# Designing a minibinder for a Bacteroidota sensor of an ECF-type sigma factor

How can a small protein cover a surface that is both oily and charged? The site on this target, a sensor of an ECF-type sigma factor from Bacteroidota, is largely helical and places leucine, isoleucine and phenylalanine side chains among arginines, lysines and a few acids. A binder has to bury the nonpolar groups without leaving nearby charges stripped of water and unpaired.

Target sequence: MKTLRIYTLFFALISLAFSAQAQGRRGGQRGEKIDAARTAFLTDKMKLTPEQAQKFWPLYNEFDAKRKELRQKGRPFKGQNLETLSDAQIKDQMTLMFDNRQKELNLDKEYADKFQKVISVRQLAAMYKGEREFTKALLQKLNESKVGPAED

Starting binder, 65 residues in three helices: MSRREIYVLLVRFAEDPGGSSLTDDELEALIDFLADHADDPDGRKILRAAQRQLERLRRRRRRRR

Modelled complex:
């Protein structure tokens, strides 16, 4: 299959994003290149047709924005020293954490149904696997280049 | 924080792990993300580096008051 071509495109785009930052240019350009690499990688992994891609990506971006808000609201103990919190404040933070984890699960299930109106269940599974594969490849690449502290 | 933003933080951290380019909040977000990837050896390695950097920054703040 075309797995080697996907990883070649993926690494080339990540390398370009890494080079642009090293040369110190326009702010945000790195984020745009990383996002383009991820979009291209997932579009290919999912085998989206052009018509599917035009419908899927706006829906995905809507999902991602809602997920971002839930994760920002649900971070327990953000910016706080646990030792400075009362038991009541800790209990409130734990309740918030659980409530937001439940909302994230509900959001995931809602959008799994919405995505399947545009793509097949097989393509949706490829999206979930592909997101994890992209992250793994990025982490591996970064460990091969500049992040290399001494071993534990 | 969006996936795009997290990936940007990850690359910035990899470029200068010991520098002060990431704030405490940014490191905490990166650590939370990497915790979900701790089953991956590469993810664990970067997670440990981020945790060490956050501890270093917190230690410096206590000393420089």
């Amino acid at each position: 299959m075309k797995t080697l071509r996907i990883y070649t495109l993926f690494f080339a785009l990540i390398s370009l994003a890494f080079s642009a930052q090293a040369q110190g240019r326009r702010g945000g350009q790195r984020g745009e290149k990383i996002d383009a690499a991820r979009t291209a990688f997932l579009t290919d992994k999912m085998k989206l047709t052009p018509e599917q891609a035009q419908k899927f990506w706006p829906l995905y971006n809507e999902f991602d924005a809602k997920r971002k808000e839930l994760r920002q609201k649900g971070r327990p103990f953000k910016g706080q020293n646990l030792e400075t919190l009362s038991d009541a404040q800790i209990k409130d933070q734990m309740t918030l954490m659980f409530d937001n984890r439940q909302k994230e699960l509900n959001l995931d299930k809602e959008y799994a149904d919405k995505f399947q109106k545009v793509i097949s269940v097989r393509q949706l599974a490829a999206m979930y696997k592909g997101e994890r594969e992209f992250t793994k490849a990025l982490l591996q690449k970064l460990n091969e280049s500049k992040v290399g502290p001494a071993e534990d | 924080m969006s996936r795009r933003e997290i990936y940007v933080l990850l690359v910035r951290f990899a470029e200068d792990p010991g520098g002060s380019s990431l704030t405490d909040d940014e490191l905490e977000a990166l650590i939370d993300f990497l915790a979900d990837h701790a089953d991956d050896p590469d993810g664990r390695k970067i997670l440990r580096a981020a945790q060490r950097q956050l501890e270093r920054l917190r230690r410096r703040r206590r000393r420089r008051r």

Every structure here is a computed model of the target with its binder, and every outcome is a prediction from such a model, not a measurement. Each trial changes the parent sequence, meaning the best design so far, and is compared with it. Changes always refer to binder residues.

## Trial 1: E15V+E28L+F33V

In binder helix 1, E15 lies against target F18 and Q21 and forms a salt bridge with target R30. In helix 2, E28 pairs with target R75, and F33 rests on target T135.

The variant scores below the parent sequence. V15 now meets target V147, while L28 and V33 only graze their old partners. Binder D32 also loses its bridge to target R75. Lost charge pairs may outweigh the new packing of binder L34 and D40, though the changes cannot be judged separately.

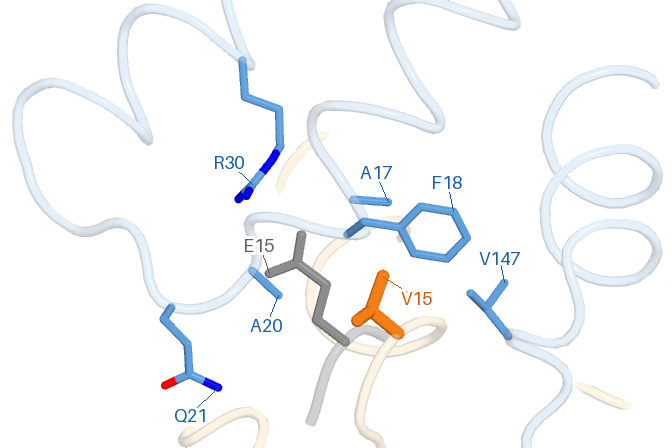
E15V near target F18, Q21, R30 and V147, with the old side chain gray, the new one orange and target residues blue. Each close-up shows one of several predicted models, with close polar atoms joined by dashes; the text counts only contacts that most of the models share.

## Trial 2: Y7L+A14F+E28I

Binder Y7, in helix 1, sits among target I34, R38, F134, T135 and L138, and hydrogen-bonds to T135. Binder A14 touches target L142, and E28 pairs with target R75.

Predicted binding weakens sharply, and the model finds no reliable placement for the binder. Leucine may underfill the tyrosine's space, or phenylalanine may crowd the alanine's.

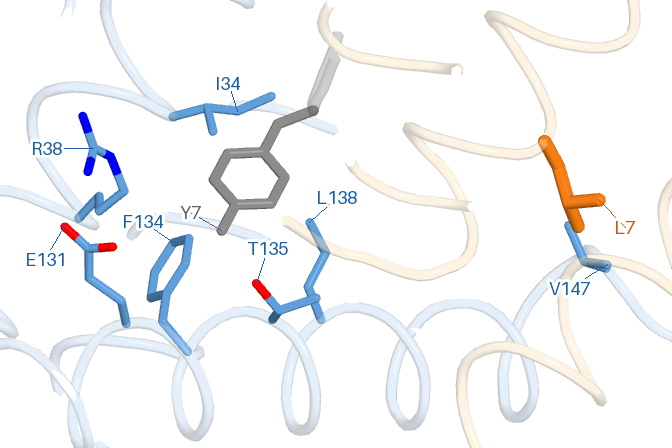
Y7L, laid onto the parent's pose, with target I34, R38, F134, T135 and L138.

## Trial 3: R4Q+L10R+I46L

Binder R4 lies along target G31, E32 and D35, hydrogen-bonding to the G31 backbone. Binder L10 nestles against target L138, L139 and L142, and I46, in helix 3, touches target L139 and N143.

This combination scores far below the parent sequence, with no dependable pose. A charge placed among leucines is the chemical suspect, but this trial alone cannot establish that.

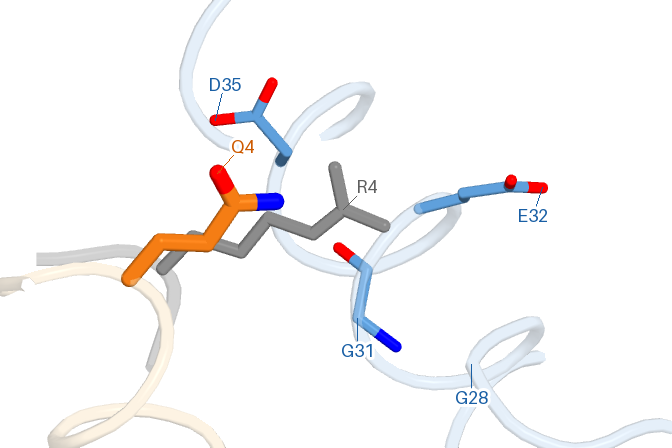
R4Q, superimposed on the parent's pose, beside target G31, E32 and D35.

## Trial 4: R4A

Alanine replaces the long binder arginine that runs past target G31, E32 and D35.

The modelled interaction is essentially unchanged, and the parent sequence stays. A4 still touches target G31 and E32. Binder R3 picks up a salt bridge to target D35, while binder E5 and Y7 lose some contacts. The arginine at position 4 seems dispensable, perhaps because its neighbour compensates.

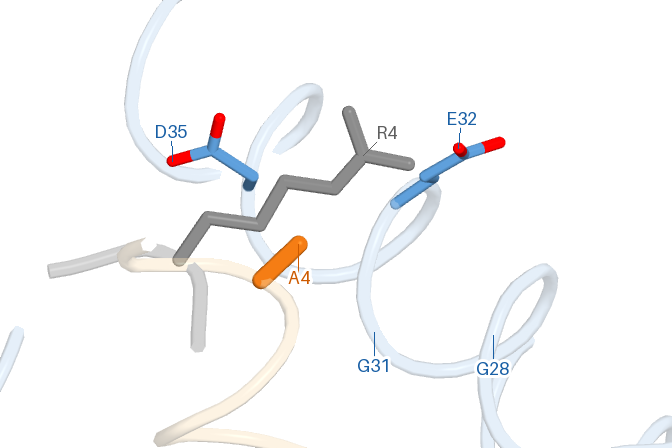
R4A beside target G31, E32 and D35.

## Trial 5: R12H

Binder R12, in helix 1, only brushes target R30.

Histidine scores level with arginine and is not adopted. Its contact is just as marginal, which probably explains the indifference. Binder R4 loses its hydrogen bond to target G31 at no evident cost.

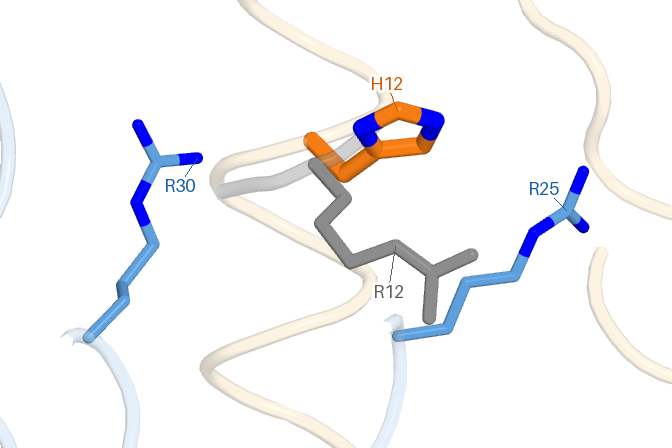
R12H near target R25 and R30.

## Trial 6: I46L

Binder I46, against target L139 and N143, becomes its isomer leucine.

Predicted binding holds steady, so the parent sequence remains. L46 keeps target N143 but leaves L139, suggesting that this position tolerates some reshaping.

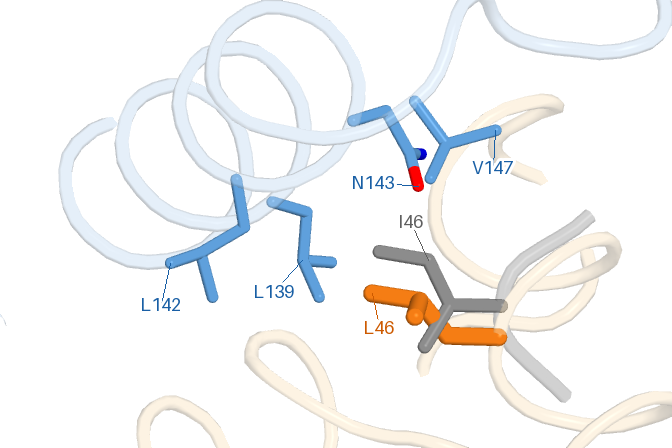
I46L with target L139, L142 and N143.

## Trial 7: L10R

Arginine now replaces binder L10 alone, facing target L138, L139 and L142.

The modelled interaction gets much weaker, and no convincing complex forms. This change is enough to account for trial 3. The likely reason is that the target leucines offer a charged group nothing in exchange for the water it loses.

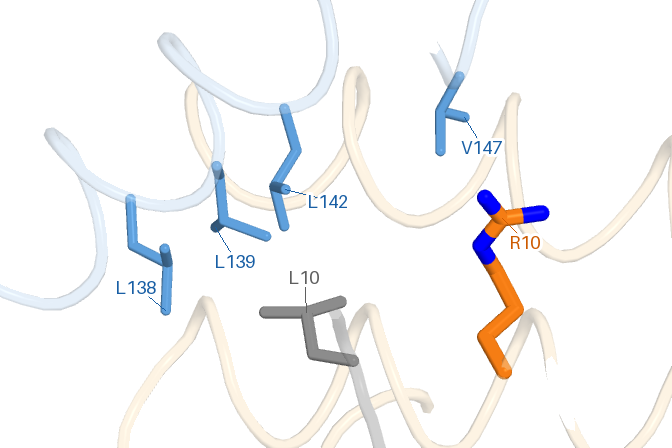
L10R, placed on the parent's pose, facing target L138, L139 and L142.

## Trial 8: R12F

Phenylalanine takes the place of binder R12, at the fringe of target R30.

The variant scores far below the parent sequence and has no trustworthy pose. The contacts do not explain this, especially since histidine is tolerated here. Evidently a position can matter while hardly touching the target.

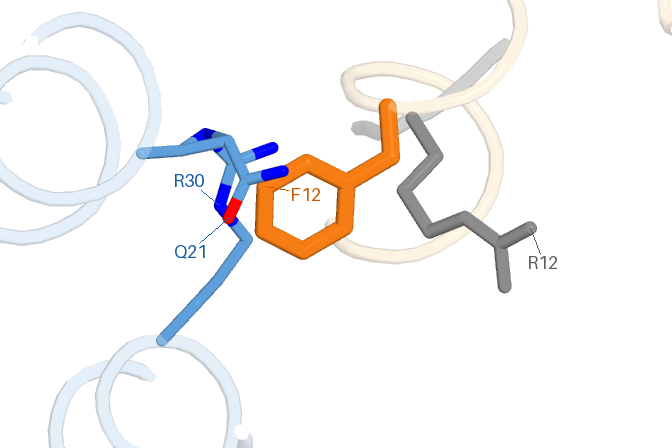
R12F, overlaid on the parent's pose, near target Q21 and R30.

## Trial 9: Y7I+L10F+A14M

These positions share a face of binder helix 1. Y7 lies between target I34 and the helix bearing F134 and L138, L10 meets the target leucines, and A14 touches target L142.

Together the changes are predicted to weaken binding severely, leaving the binder's position uncertain. Every new side chain is nonpolar, so this face probably needs a particular shape as well as hydrophobicity.

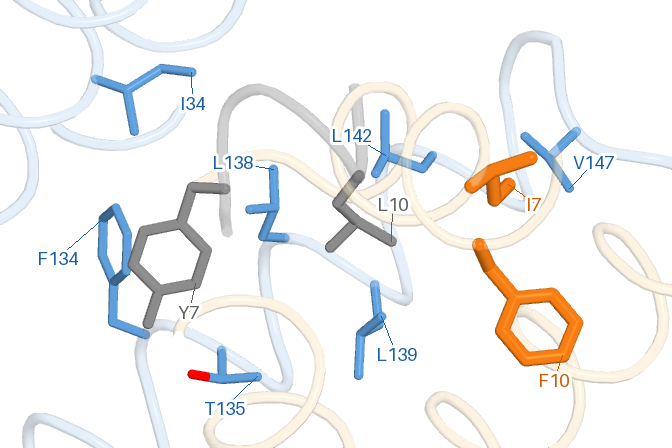
Y7I+L10F, laid onto the parent's pose, with target I34, F134, L138, L139 and L142.

## Trial 10: E15T

Threonine replaces binder E15, which pairs with target R30 and touches target F18 and Q21.

The modelled interaction gets weaker. T15 retains target F18 and hydrogen-bonds to R30, but the salt bridge is gone, and binder V11 loses target L142. A short, neutral side chain appears to be a poor substitute for glutamate, consistent with the valine in trial 1.

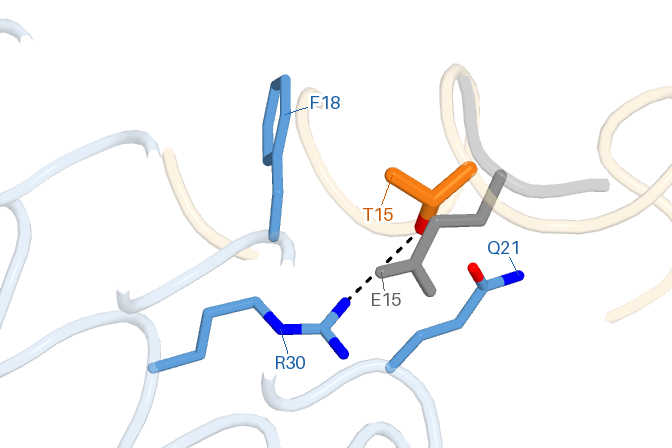
E15T with target F18, Q21 and R30.

## Trial 11: D42N

Binder D42, in helix 3, touches target L139, Q140 and N143, making side-chain and backbone hydrogen bonds with N143.

The score is about the same, and the change is not kept. N42 reproduces these contacts, so the position seems to need hydrogen bonding more than charge.

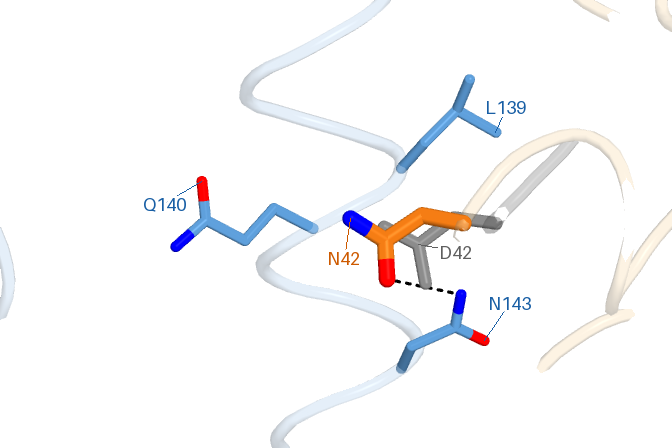
D42N against target L139, Q140 and N143.

## Trial 12: E5I+R12K+E28F

Binder E5 forms a salt bridge with target K68, R12 skims target R30, and E28 pairs with target R75.

This set is predicted to weaken binding. K12 remains marginal, neither I5 nor F28 finds a stable partner, and binder D32 again loses target R75. Giving up charge pairs without gaining packing is the probable cost.

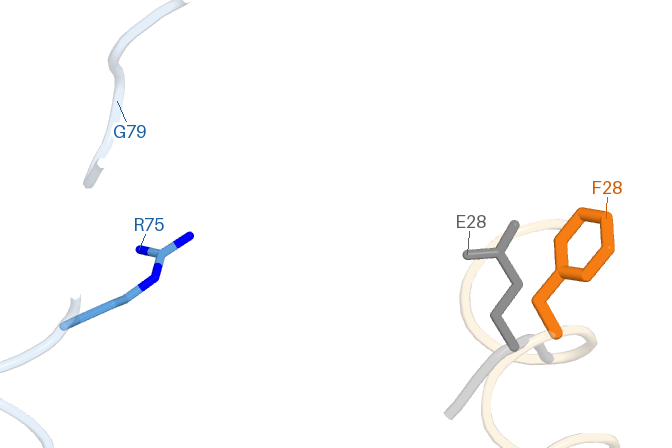
E28F near target R75 and G79.

## Trial 13: R3G

Binder R3, early in helix 1, leans on target R38 and sits close to the like charge of target R67.

Glycine scores far below the parent sequence, and the model cannot settle on a pose. Any relief from repulsion may be outweighed by lost packing or by glycine's tendency to loosen a helix.

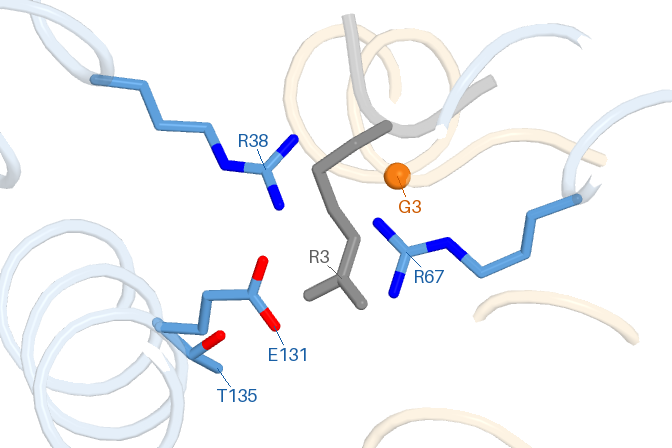
R3G, set on the parent's pose, with target R38, R67 and E131.

## Trial 14: H37Y

Binder H37, in helix 2, touches only target T135.

Tyrosine is predicted to strengthen binding, and this variant becomes the parent sequence. Y37 spreads across target R132, T135, K136 and L139 and hydrogen-bonds to T135, while binder D40 gains contact with target K136. The larger ring probably suits this mixed surface because it covers both leucine and the carbon stems of basic side chains while still offering a polar group.

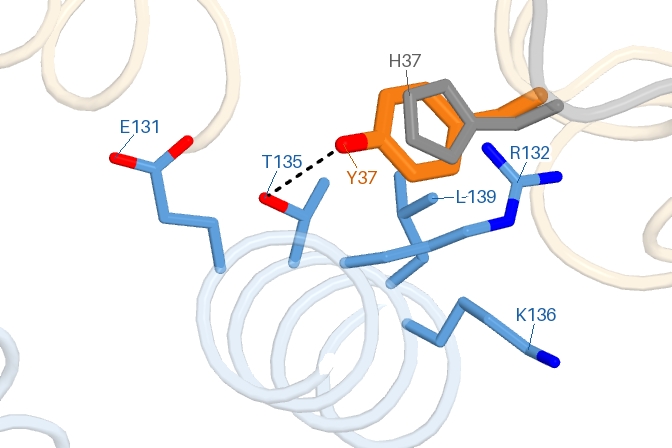
H37Y with target R132, T135, K136 and L139.

## Trial 15: R4T+D24E+D42N

In the parent sequence, now carrying Y37, R4 touches target G31, E32 and D35. Binder D24, in helix 2, has no persistent partner, and D42 hydrogen-bonds to target N143.

The variant scores above the parent sequence, and all three changes are carried forward. T4 touches target G31 and makes a new hydrogen bond to D35. E24 stays free of the target, and N42 preserves the aspartate's contacts. The new bond is a plausible contributor, given that D42N alone was neutral earlier, but its share is not isolated.

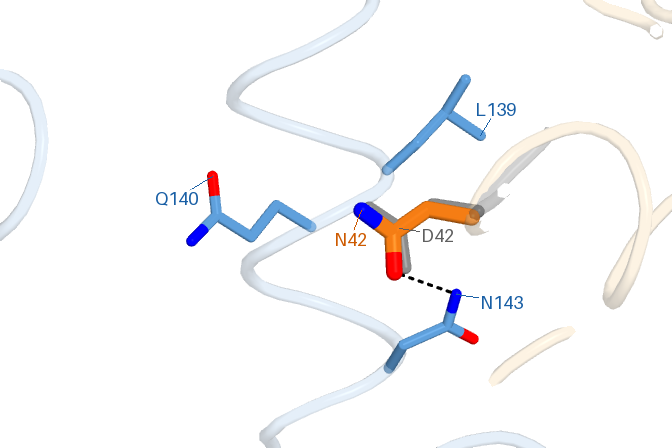
D42N with target L139, Q140 and N143.

## Trial 16: I46F

In the current parent sequence, binder I46 touches only target N143.

The modelled interaction gets neither stronger nor weaker, so isoleucine stays. F46 reaches target L139 and L142 as well, but binder E28 loses its bridge to target R75, and binder N42 its backbone hydrogen bond with target N143. The gains and losses may cancel.

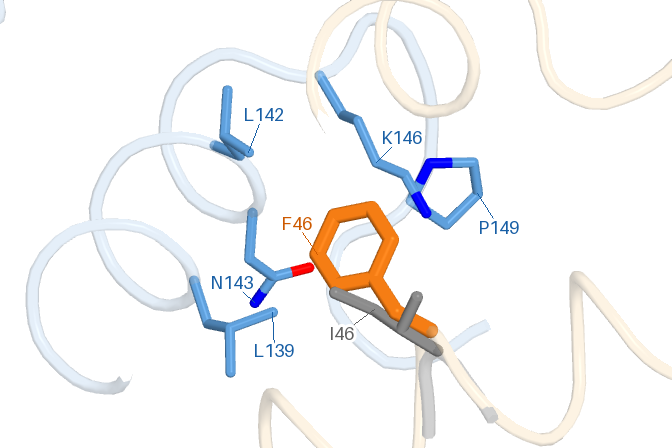
I46F against target L139, L142 and N143.

## Trial 17: Y7F+D16Y+E28K

Binder Y7 occupies its pocket and hydrogen-bonds to target T135. D16, in a binder loop, grazes target V147, and E28 holds target R75 by a salt bridge and a backbone hydrogen bond.

Predicted binding weakens. F7 keeps the packing but lacks the hydrogen bond, and Y16 and K28 make no lasting contact. Either the missing hydroxyl or the charge reversal beside an arginine could be responsible, and Y16 cannot be excluded.

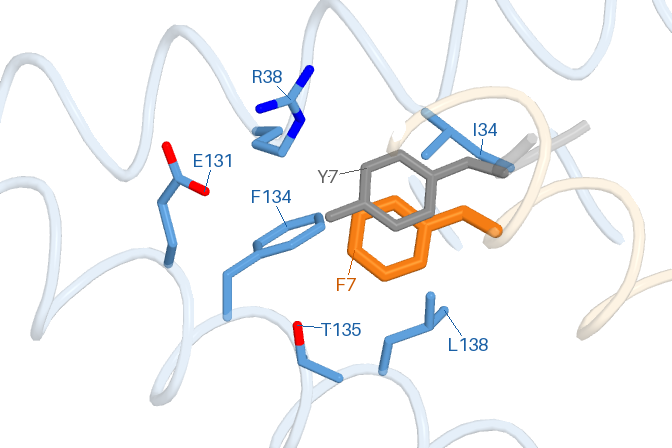
Y7F among target I34, R38, F134, T135 and L138.

## Trial 18: R3Q+Y37H+N42D

Binder R3 rests on target R38 and now also pairs with target E131. Binder Y37, spanning target R132, T135, K136 and L139, and N42, bonded to target N143, return to their starting identities.

The result scores below the parent sequence. Q3 keeps only target R38, H37 only target T135, and D42 matches the asparagine's contacts. Binder D32 regains target R75, but binder L34 loses target L139. Trial 14 suggests that removing the tyrosine matters, and the lost salt bridge at position 3 may add to the cost.

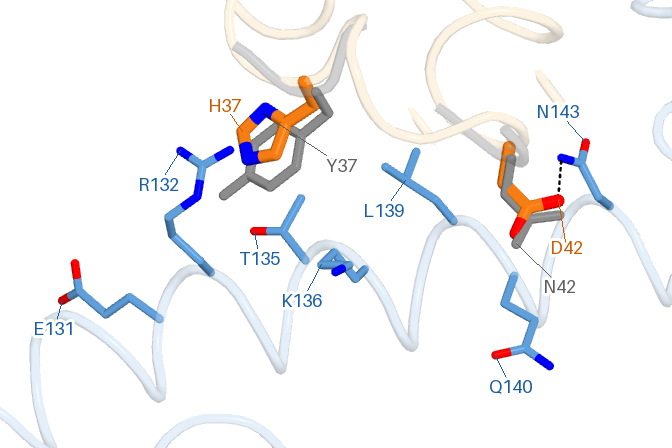
Y37H+N42D with target R132, T135, K136, L139, Q140 and N143.

## What this target wants from a binder

The best design comes from trial 15 and carries R4T+D24E+H37Y+D42N. It scores above the starting binder, and its interface is modelled with confidence.

Final sequence: MSRTEIYVLLVRFAEDPGGSSLTEDELEALIDFLADYADDPNGRKILRAAQRQLERLRRRRRRRR

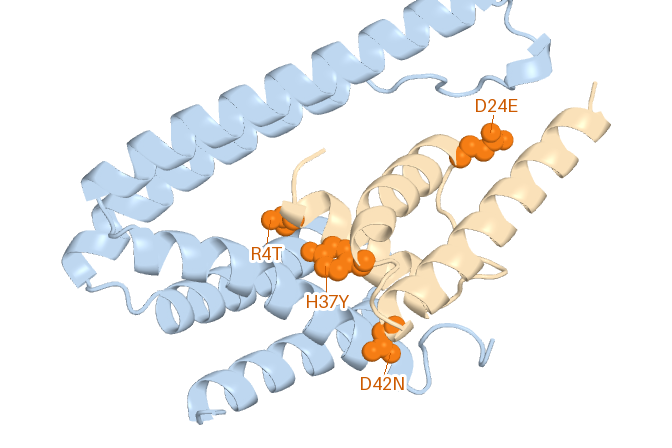
The final complex, with the target pale blue, the binder pale orange and side chains that differ from the start shown as orange spheres.

The predictions favor a closely fitted core on binder helix 1, with L10, V11 and A14 against the target's leucine patch and Y7 between target I34 and L138. The evidence is most direct for L10, as positions 7 and 14 are only changed in combinations and V11 is untested. On helix 2, they favor tyrosine at position 37, covering the target from R132 to L139 and hydrogen-bonding to T135.

Around this core, the models favor acids facing the target's bases: binder E15 with target R30 and, less directly tested, binder E28 with target R75 and binder E5 with target K68. Arginine remains the preferred residue at binder position 3. Position 42 accepts aspartate or asparagine as a partner for target N143, position 46 accepts several nonpolar shapes, and position 4 can be small.

The changes to avoid, by these predictions, are a charge at position 10, glycine at 3, phenylalanine at 12, wholesale reshaping of the helix 1 core, and trading the paired acids for nonpolar side chains.